User: The target is the SH3 domain-binding glutamic acid-rich-like protein of birds (Neognathae). Which site on it are we considering for this antibody Fv?

Target sequence: MVIRVFVASSSGSVAIKKRQQDVVRFLEANRIEFEEVDITMSEEKRQWMYKNIPEDRQPAQGNPLPPQIFSDDRYCGDYDGFFESKESNTVFSFLGLKPTLTSKESEP

Starting Fv: VH: QVQLVQSGAEVKKPGASVKVSCKAFGYTFTSHDMHWVRQAPGQGLEWVGWIIIVLGFTRYAQKFQGRVTMTRDTSISTAYMELSRLRSDDTAVYYCARIRSINSGALDSWGQGTMVTVSS VL: DIQMTQSPSSVSASVGDRVTIACQASQYISSYLNWYQQRPGKAPQLLIYKASTLHSGVPSRFSGSGSGTDFTLTINSLQPEDFATYYCQQEFGISFTFGGGTKLEIK

Here is the predicted structure of the unmutated complex.
Amino acid sequence: MVIRVFVASSSGSVAIKKRQQDVVRFLEANRIEFEEVDITMSEEKRQWMYKNIPEDRQPAQGNPLPPQIFSDDRYCGDYDGFFESKESNTVFSFLGLKPTLTSKESEP
Amino acid sequence: QVQLVQSGAEVKKPGASVKVSCKAFGYTFTSHDMHWVRQAPGQGLEWVGWIIIVLGFTRYAQKFQGRVTMTRDTSISTAYMELSRLRSDDTAVYYCARIRSINSGALDSWGQGTMVTVSS
Amino acid sequence: DIQMTQSPSSVSASVGDRVTIACQASQYISSYLNWYQQRPGKAPQLLIYKASTLHSGVPSRFSGSGSGTDFTLTINSLQPEDFATYYCQQEFGISFTFGGGTKLEIK
């Protein structure tokens, strides 16, 4: 299982760049293995990202904006979904990963 | 030197569409996102939307969603804004403006503006 | 959308005066606030970005300050060419928004 974070390296939007960084830095800080997929120069990667977001999760307006997060081919969500999962302490569920070993003290 | 040159003034009837062009000179066109900003006579600046030139991705202000389309042709370094179903309150000067850099969305270069007049 | 409120909407001042223009955001925007000058009949021009950094070629009599929600543009020792309309604009959100503008007029 590979977590993939779709990003655009050439976007000048501060909000997009900050959101991309927040996701990547969180994954790094929690030692979650992932791959950055830069869609800037690859129409193939852009089309894959767009087509693999379920219809009912497509944005109400405009293009689906980076970051977009996948576990293999399964769509996890966008930045808003990621942020909500952090606020509710459900990030591993959001990513489709087993819970961290924070329960090691309570395991038999 | 950076320069943005827009198409000429347009006079349109209500219900028509207008397409304004913005040709870029003096920089790598795909390296800077483009914004469109309008200004009705005697009024302030109103953000219409942006296009990420290299990607073709767009975001529009909610009031324009469904009536505006922003595109570009990278082979001729030109951005476009098309506004449909025009009404009299769309009368304004329409500016294209590019971002300063990938780290700053401040609009450091502006076109000369294109006056669009909508009247019966 | 993040609302940007400028005050005053207009101000009368004399050459040599010091003028302060305020801009307030409806939510926290860090320092992602830009200032523009627009002379009559001209396109806007960037003055200040990231709240306080002068754009290339802007005279040092212009300064910007603030962070979070409250921002100011200060013009020291007004010159004749400074009589214009000034706009703040936030880039914290995915969508940009401008303040309503402040018209600076000769007294």

Expert: The site includes the target's Ala8 to Ser13 loop, the helical stretch from Val14 to Arg19, and the Gln61 to Pro66 loop, along with loop residues Ile39 and Thr40 and helical Arg46 and Tyr50. Binder residues are marked VH or VL, and unmarked residues are the target's. Numbering runs sequentially along each chain, not by an antibody scheme. Every structure and outcome here is a model's prediction, not a laboratory measurement.

User: The first trial combines VH Trp50→Phe, VH Leu55→Met and VL Glu91→His. Is it better, worse or a tie?

Expert: Worse, by prediction. The VH mutations lie in CDR-H2 and the VL mutation in CDR-L3. Neither this variant nor the start can be placed reliably on the target, so contacts cannot explain the difference. The start remains the parent, the best design so far, on which the next trial builds.

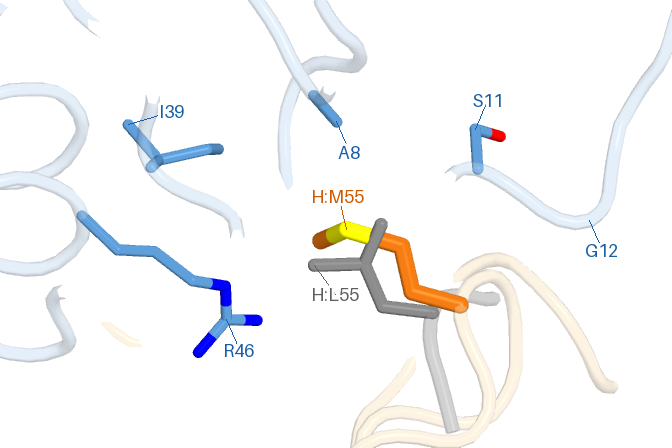
VH Leu55→Met near target Ile39 and Arg46, with the parent overlaid on the variant's pose, the old side chain gray, the new one orange and target residues blue. These views use one predicted model apiece and draw its polar contacts as dashes; a bond that most other predictions lack is treated as absent in the text.

User: Do VH Phe57→Ala, VH Asn103→Asp and VL Phe92→Trp make the binder less effective?

Expert: No, it is predicted to be far more effective, and it now has a well-defined pose. VH Ala57 in CDR-H2 rests against Asn63 and Leu65, while VH Asp103 in CDR-H3 grazes Lys17. VL Trp92 in CDR-L3 lies against Lys18 and hydrogen-bonds to it through its own backbone. A smaller residue may fit better beside the target loop, and an acid may suit the nearby lysines, but no single mutation can take the credit. All three carry forward in the new parent.

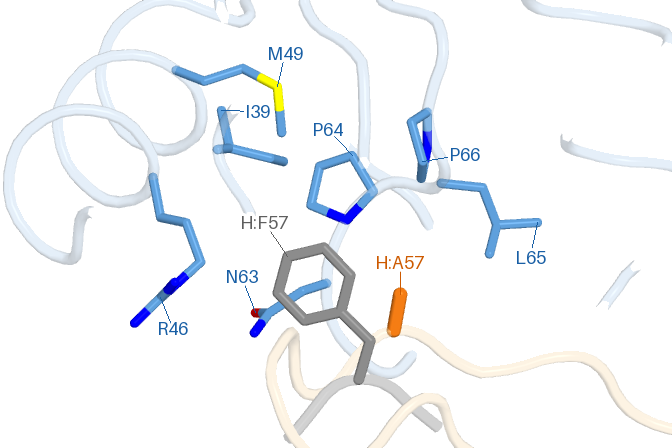
VH Phe57→Ala beside target Asn63, Pro64, Leu65 and Pro66.

User: Is binding worse or better with VH Ile102→Pro?

Expert: Predicted binding is better. In CDR-H3, the isoleucine contacts Ser10 and its backbone hydrogen-bonds to Lys17. The proline instead makes backbone-to-backbone hydrogen bonds with Ser11 and Gly12. Its ring restricts the main chain and may hold CDR-H3 in a shape that matches the target loop. Although the backbone of VH Val68 loses its bond to Gln61, the proline is kept.

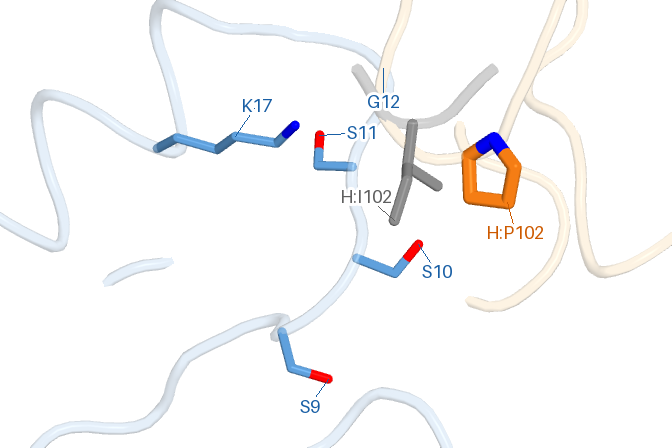
VH Ile102→Pro with target Ser10, Ser11, Gly12 and Lys17.

User: Could VL Ile94→Trp give a tighter hold?

Expert: No, the modelled hold is far looser, and isoleucine stays. This CDR-L3 side chain extends its reach from Ala15 alone to Ile16, Arg19 and Leu65 as well, but VH Trp50 loses contact with Ile16. The bulky indole may be crowding a surface that its VH neighbour already covers.

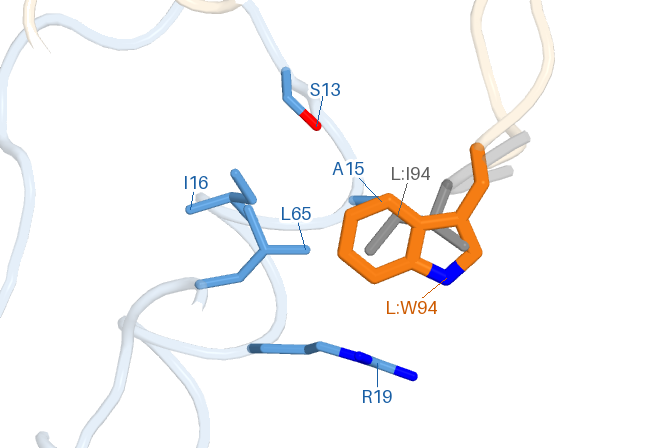
VL Ile94→Trp among target Ala15, Ile16, Arg19 and Leu65.

User: Does VH Arg59→Leu improve or worsen binding?

Expert: Neither; the prediction looks about neutral. Leucine removes a positive CDR-H2 charge close to the target's Arg19 and adds contact with Leu65. Meanwhile, VH Trp50 trades Leu65 for Ser13, so gains and losses may cancel. The parent keeps arginine.

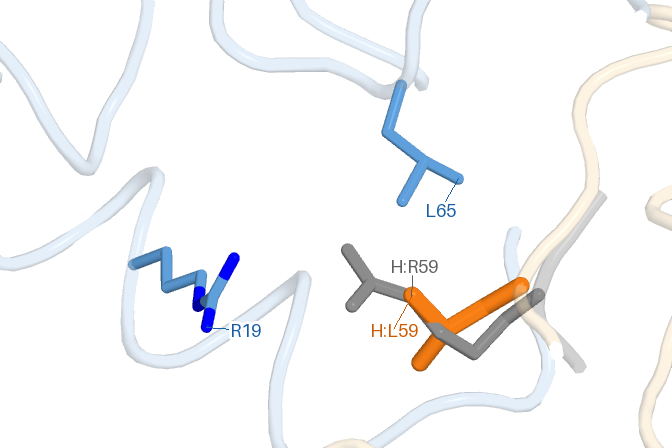
VH Arg59→Leu with target Arg19 and Leu65.

User: How would you tag VH Leu55→Glu, VH Gly56→Asn and VH Thr58→Ser together: better, worse or tie?

Expert: Far worse in the prediction, with no dependable pose. In the parent's CDR-H2, VH Leu55 nestles against Ile39, Arg46 and Pro66, and its backbone hydrogen-bonds to Tyr50 and Asn63. VH Gly56 pairs backbones with Asn63, while VH Thr58 only skims that loop. Putting a charge in leucine's place could be costly, but this trial cannot separate the mutations. None is kept.

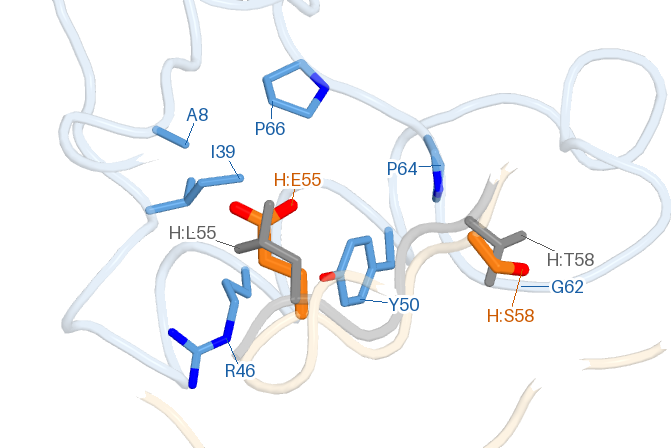
VH Leu55→Glu and VH Thr58→Ser, overlaid on the parent's pose, with target Ile39, Arg46, Tyr50, Gly62 and Pro66.

User: Does VH Leu55→His alone render the binder less effective?

Expert: Yes, it is expected to be far less effective. Replacing the side chain that fits against Ile39, Arg46 and Pro66 is enough to make the whole pose uncertain. Histidine is flat and more polar, so this spot probably prefers a branched, nonpolar group. Leucine stays.

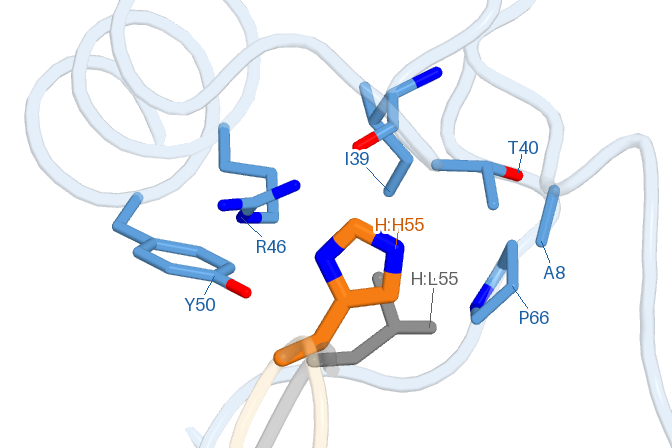
VH Leu55→His, overlaid on the parent's pose, with target Ile39, Arg46, Tyr50 and Pro66.

User: Is binding worse or better with VH Ala57→Ile?

Expert: Computed binding is far worse. Alanine sits against Leu65, whereas isoleucine only brushes Ile39, Tyr50 and the stretch from Asn63 to Pro66. VH Leu55 gains Thr40 but loses Pro66 and its backbone bonds to Tyr50 and Asn63. The extra bulk seems to push CDR-H2 out of position, which would also fit the gain in the trial that removes phenylalanine here. Alanine is retained.

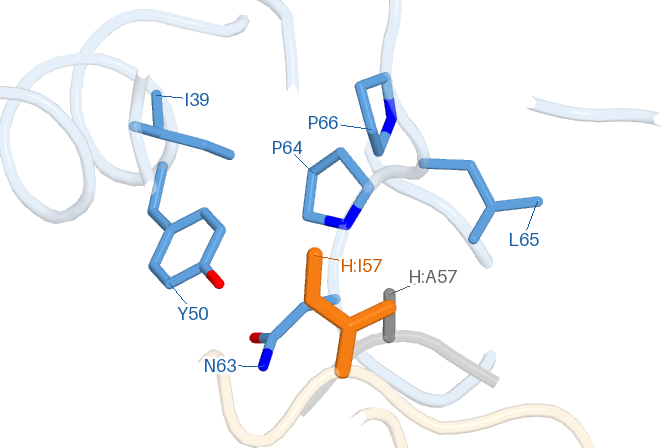
VH Ala57→Ile with target Ile39, Tyr50 and Asn63 to Pro66.

User: Could VH Gly56→Arg, VH Gly105→Tyr and VL Ile94→Gly tighten the hold?

Expert: No, a much looser hold is predicted. VH Arg56 keeps the backbone pairing with Asn63 and adds a hydrogen bond to it. In CDR-H3, VH Tyr105 exchanges glycine's backbone bond with Gly12 for a bond to Ser11 and contact with Gly12, Ser13 and Val14. VH Asp33 and VH Pro102 also lose their bonds to Gly12, and VL Gly94 gives up most of the contact with Ala15. Disruption around Gly12 is a plausible cause, though no mutation is isolated. The parent stands.

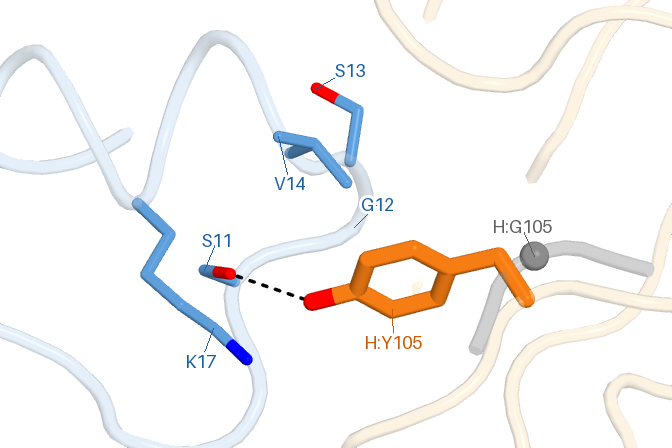
VH Gly105→Tyr beside target Ser11, Gly12, Ser13 and Val14.

User: Can you tell me whether VH Pro102→Asp, VL Trp92→Tyr and VL Gly93→Ser improve or worsen binding?

Expert: They greatly worsen predicted binding and are dropped. VH Asp102 lacks proline's backbone bonds with Ser11 and Gly12. VL Tyr92 still lies against Lys18 but loses the hydrogen bond, and VL Ser93, like the glycine, hardly reaches Ala15. The lost bonds may outweigh some added packing elsewhere, but each mutation's share is unknown.

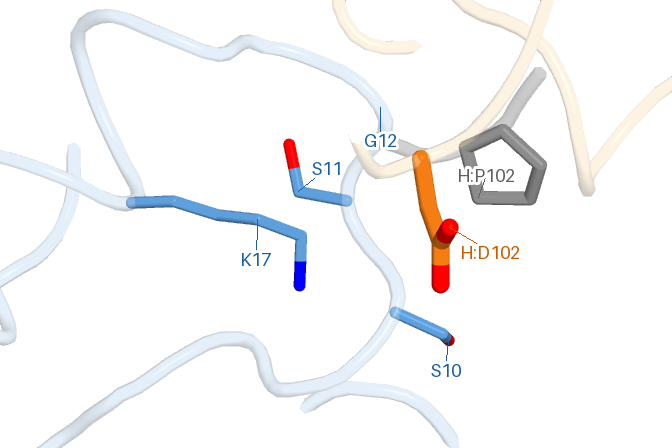
VH Pro102→Asp with target Ser10, Ser11, Gly12 and Lys17, the parent overlaid on the variant's pose.

User: Better, worse or tie for VL Ile94→Leu?

Expert: Better, as modelled, and leucine joins the parent. It keeps the Ala15 contact and also reaches Arg19. Elsewhere, VH Asp103 gains contact with Ser10 and a hydrogen bond to the Ser11 backbone, and VH Val68 regains its bond to Gln61. Tryptophan reaches Arg19 too, so that contact alone is not enough. Leucine probably helps by fitting against the helix without displacing VH Trp50 from Ile16.

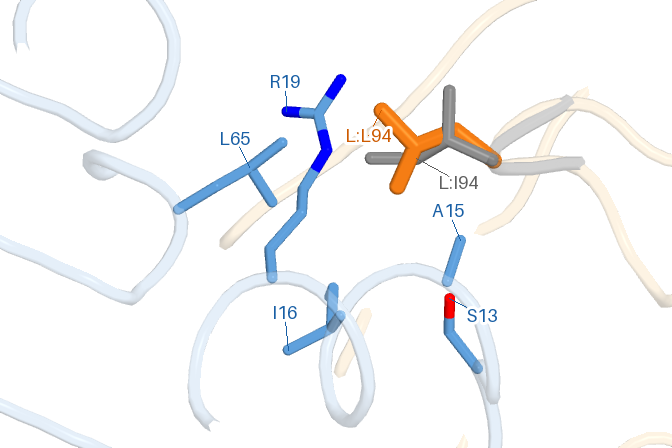
VL Ile94→Leu with target Ala15, Ile16 and Arg19.

User: Do VH Ile52→Val, VH Gly56→Gln and VH Asp103→Tyr leave the binder less effective?

Expert: Yes, far less effective by prediction. VH residue 52 in CDR-H2 makes only glancing contact either way, and VH Gln56 preserves the backbone pairing with Asn63. The parent's VH Asp103 has a salt bridge and a backbone hydrogen bond to Lys17, besides its contacts with Ser10 and Ser11, and tyrosine loses them all. Removing the acid is the likeliest cause, although it is not tested alone. The parent is unchanged.

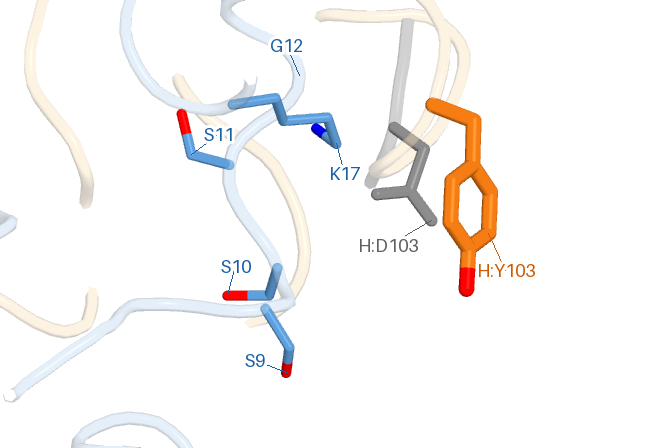
VH Asp103→Tyr with target Ser10, Ser11, Gly12 and Lys17.

User: With VH Pro102→Tyr, is binding worse or better?

Expert: Modelled binding is worse, so proline stays. Tyrosine gives up the backbone pairing with Ser11 and Gly12 and behaves like the earlier isoleucine, touching Ser10 and bonding to Lys17 through its backbone. Next door, VH Asp103 loses its Ser10 contact and its hydrogen bonds to Ser11 and Lys17. This suggests that loop shape matters more here than side-chain size.

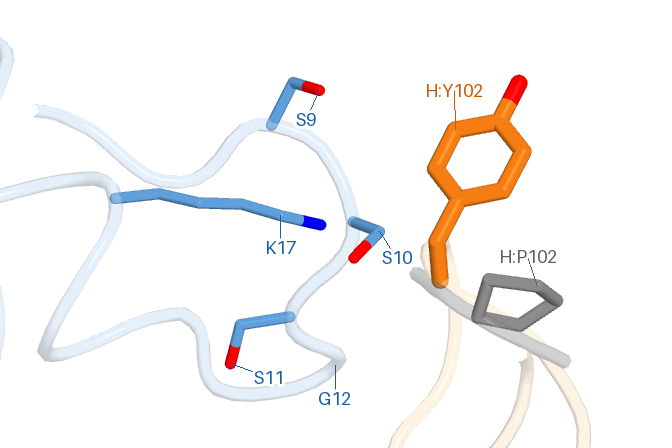
VH Pro102→Tyr beside target Ser9 to Gly12 and Lys17.

User: Could VL Glu91→Val give the binder a tighter hold?

Expert: No, the computed hold is far looser. Glutamate only grazes Gly12 and Val14, and valine only Val14, so their direct contacts do not explain it. However, VH Pro102 loses its bonds with Ser11 and Gly12, and VH Asp103 loses Ser10. The glutamate, which is kept, may support CDR-H3 from the neighbouring chain.

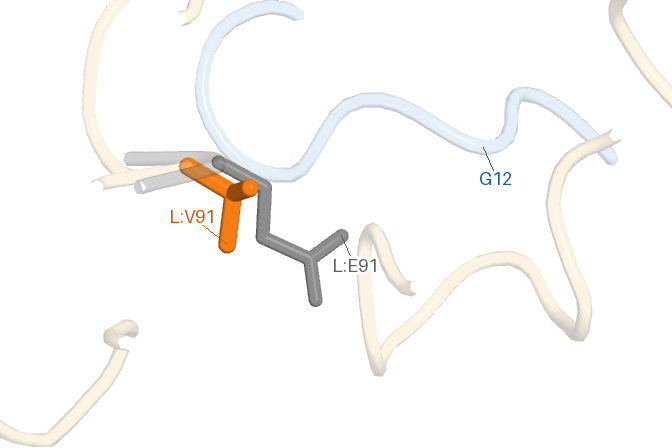
VL Glu91→Val near target Gly12.

User: Does VH Thr58→Glu improve or worsen binding?

Expert: Neither; predicted binding is about the same. Where threonine lightly touches the target loop, glutamate hydrogen-bonds to the Gly62 backbone, but framework residue VH Tyr60 loses contact with Gln61. The exchange appears roughly even, and threonine stays.

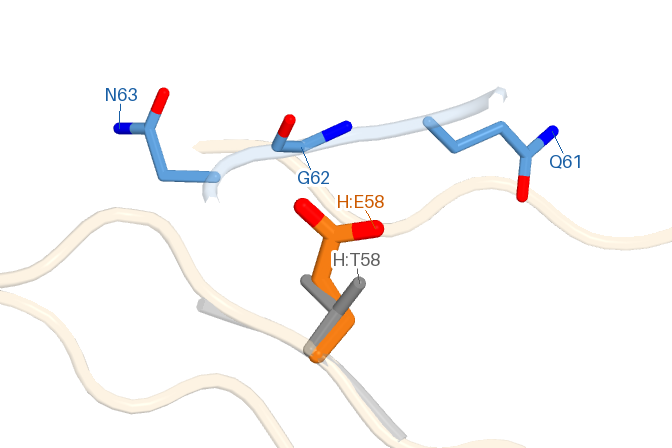
VH Thr58→Glu with target Gln61, Gly62 and Asn63.

User: Which tag fits VL Tyr32→Phe: better, worse or tie?

Expert: A predicted tie. Either ring at this CDR-L1 position rests on Val14, suggesting that the hydroxyl contributes little. The parent keeps tyrosine.

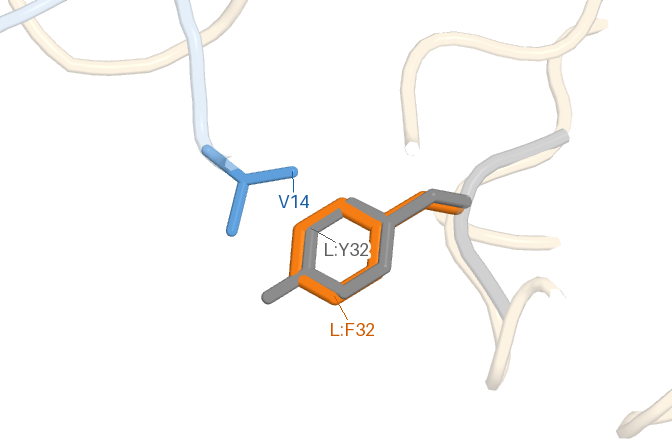
VL Tyr32→Phe beside target Val14.

User: Which design ranks highest overall?

Expert: The one carrying VH Phe57→Ala, VH Ile102→Pro, VH Asn103→Asp, VL Phe92→Trp and VL Ile94→Leu. It is predicted to bind far better than the start, with a confidently modelled interface.

Its sequence: VH: QVQLVQSGAEVKKPGASVKVSCKAFGYTFTSHDMHWVRQAPGQGLEWVGWIIIVLGATRYAQKFQGRVTMTRDTSISTAYMELSRLRSDDTAVYYCARIRSPDSGALDSWGQGTMVTVSS VL: DIQMTQSPSSVSASVGDRVTIACQASQYISSYLNWYQQRPGKAPQLLIYKASTLHSGVPSRFSGSGSGTDFTLTINSLQPEDFATYYCQQEWGLSFTFGGGTKLEIK

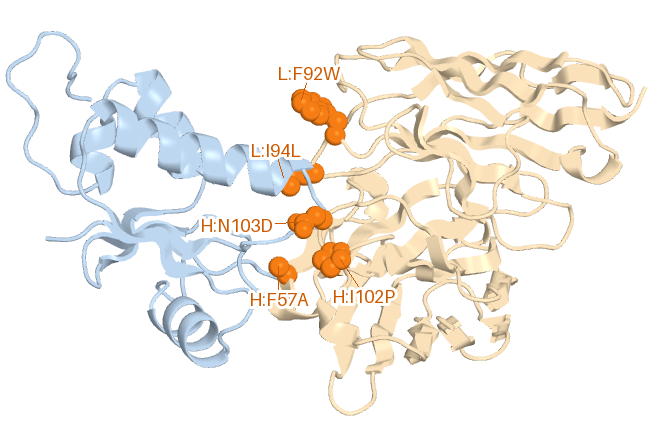
The whole final complex, with the target pale blue, the binder pale orange and the side chains that differ from the start as orange spheres.

User: What does this target want from a binder?

Expert: The predictions favor close backbone pairing with the target's loops, supported by well-sized side chains. In CDR-H2, that means a nonpolar leucine at VH 55 against Ile39, Arg46 and Pro66, and a small alanine at VH 57 against Leu65, with the backbone bonded to Asn63. Nearby, VH Trp50 covers Ile16 and Leu65, and framework residues VH Tyr60, VH Val68 and VH Thr69 meet Gln61.

In CDR-H3, they favor a rigid proline at VH 102 facing Ser11 and Gly12, with VH Asp33 of CDR-H1 and VH Gly105 also bonded to Gly12. Along the helix, they favor a medium-sized leucine at VL 94 against Ala15 and Arg19, and accept tyrosine or phenylalanine at VL 32 on Val14. An acid at VH 103 for Lys17 and tryptophan at VL 92 for Lys18 also look suitable, though both are tested only in combinations.

The predictions argue against polar replacements at VH 55, extra bulk at VH 57, an indole at VL 94, and replacing VH Pro102 or swapping VL Glu91 for valine. Added contacts tend not to pay when they come at the expense of the backbone bonds around Gly12 and Asn63.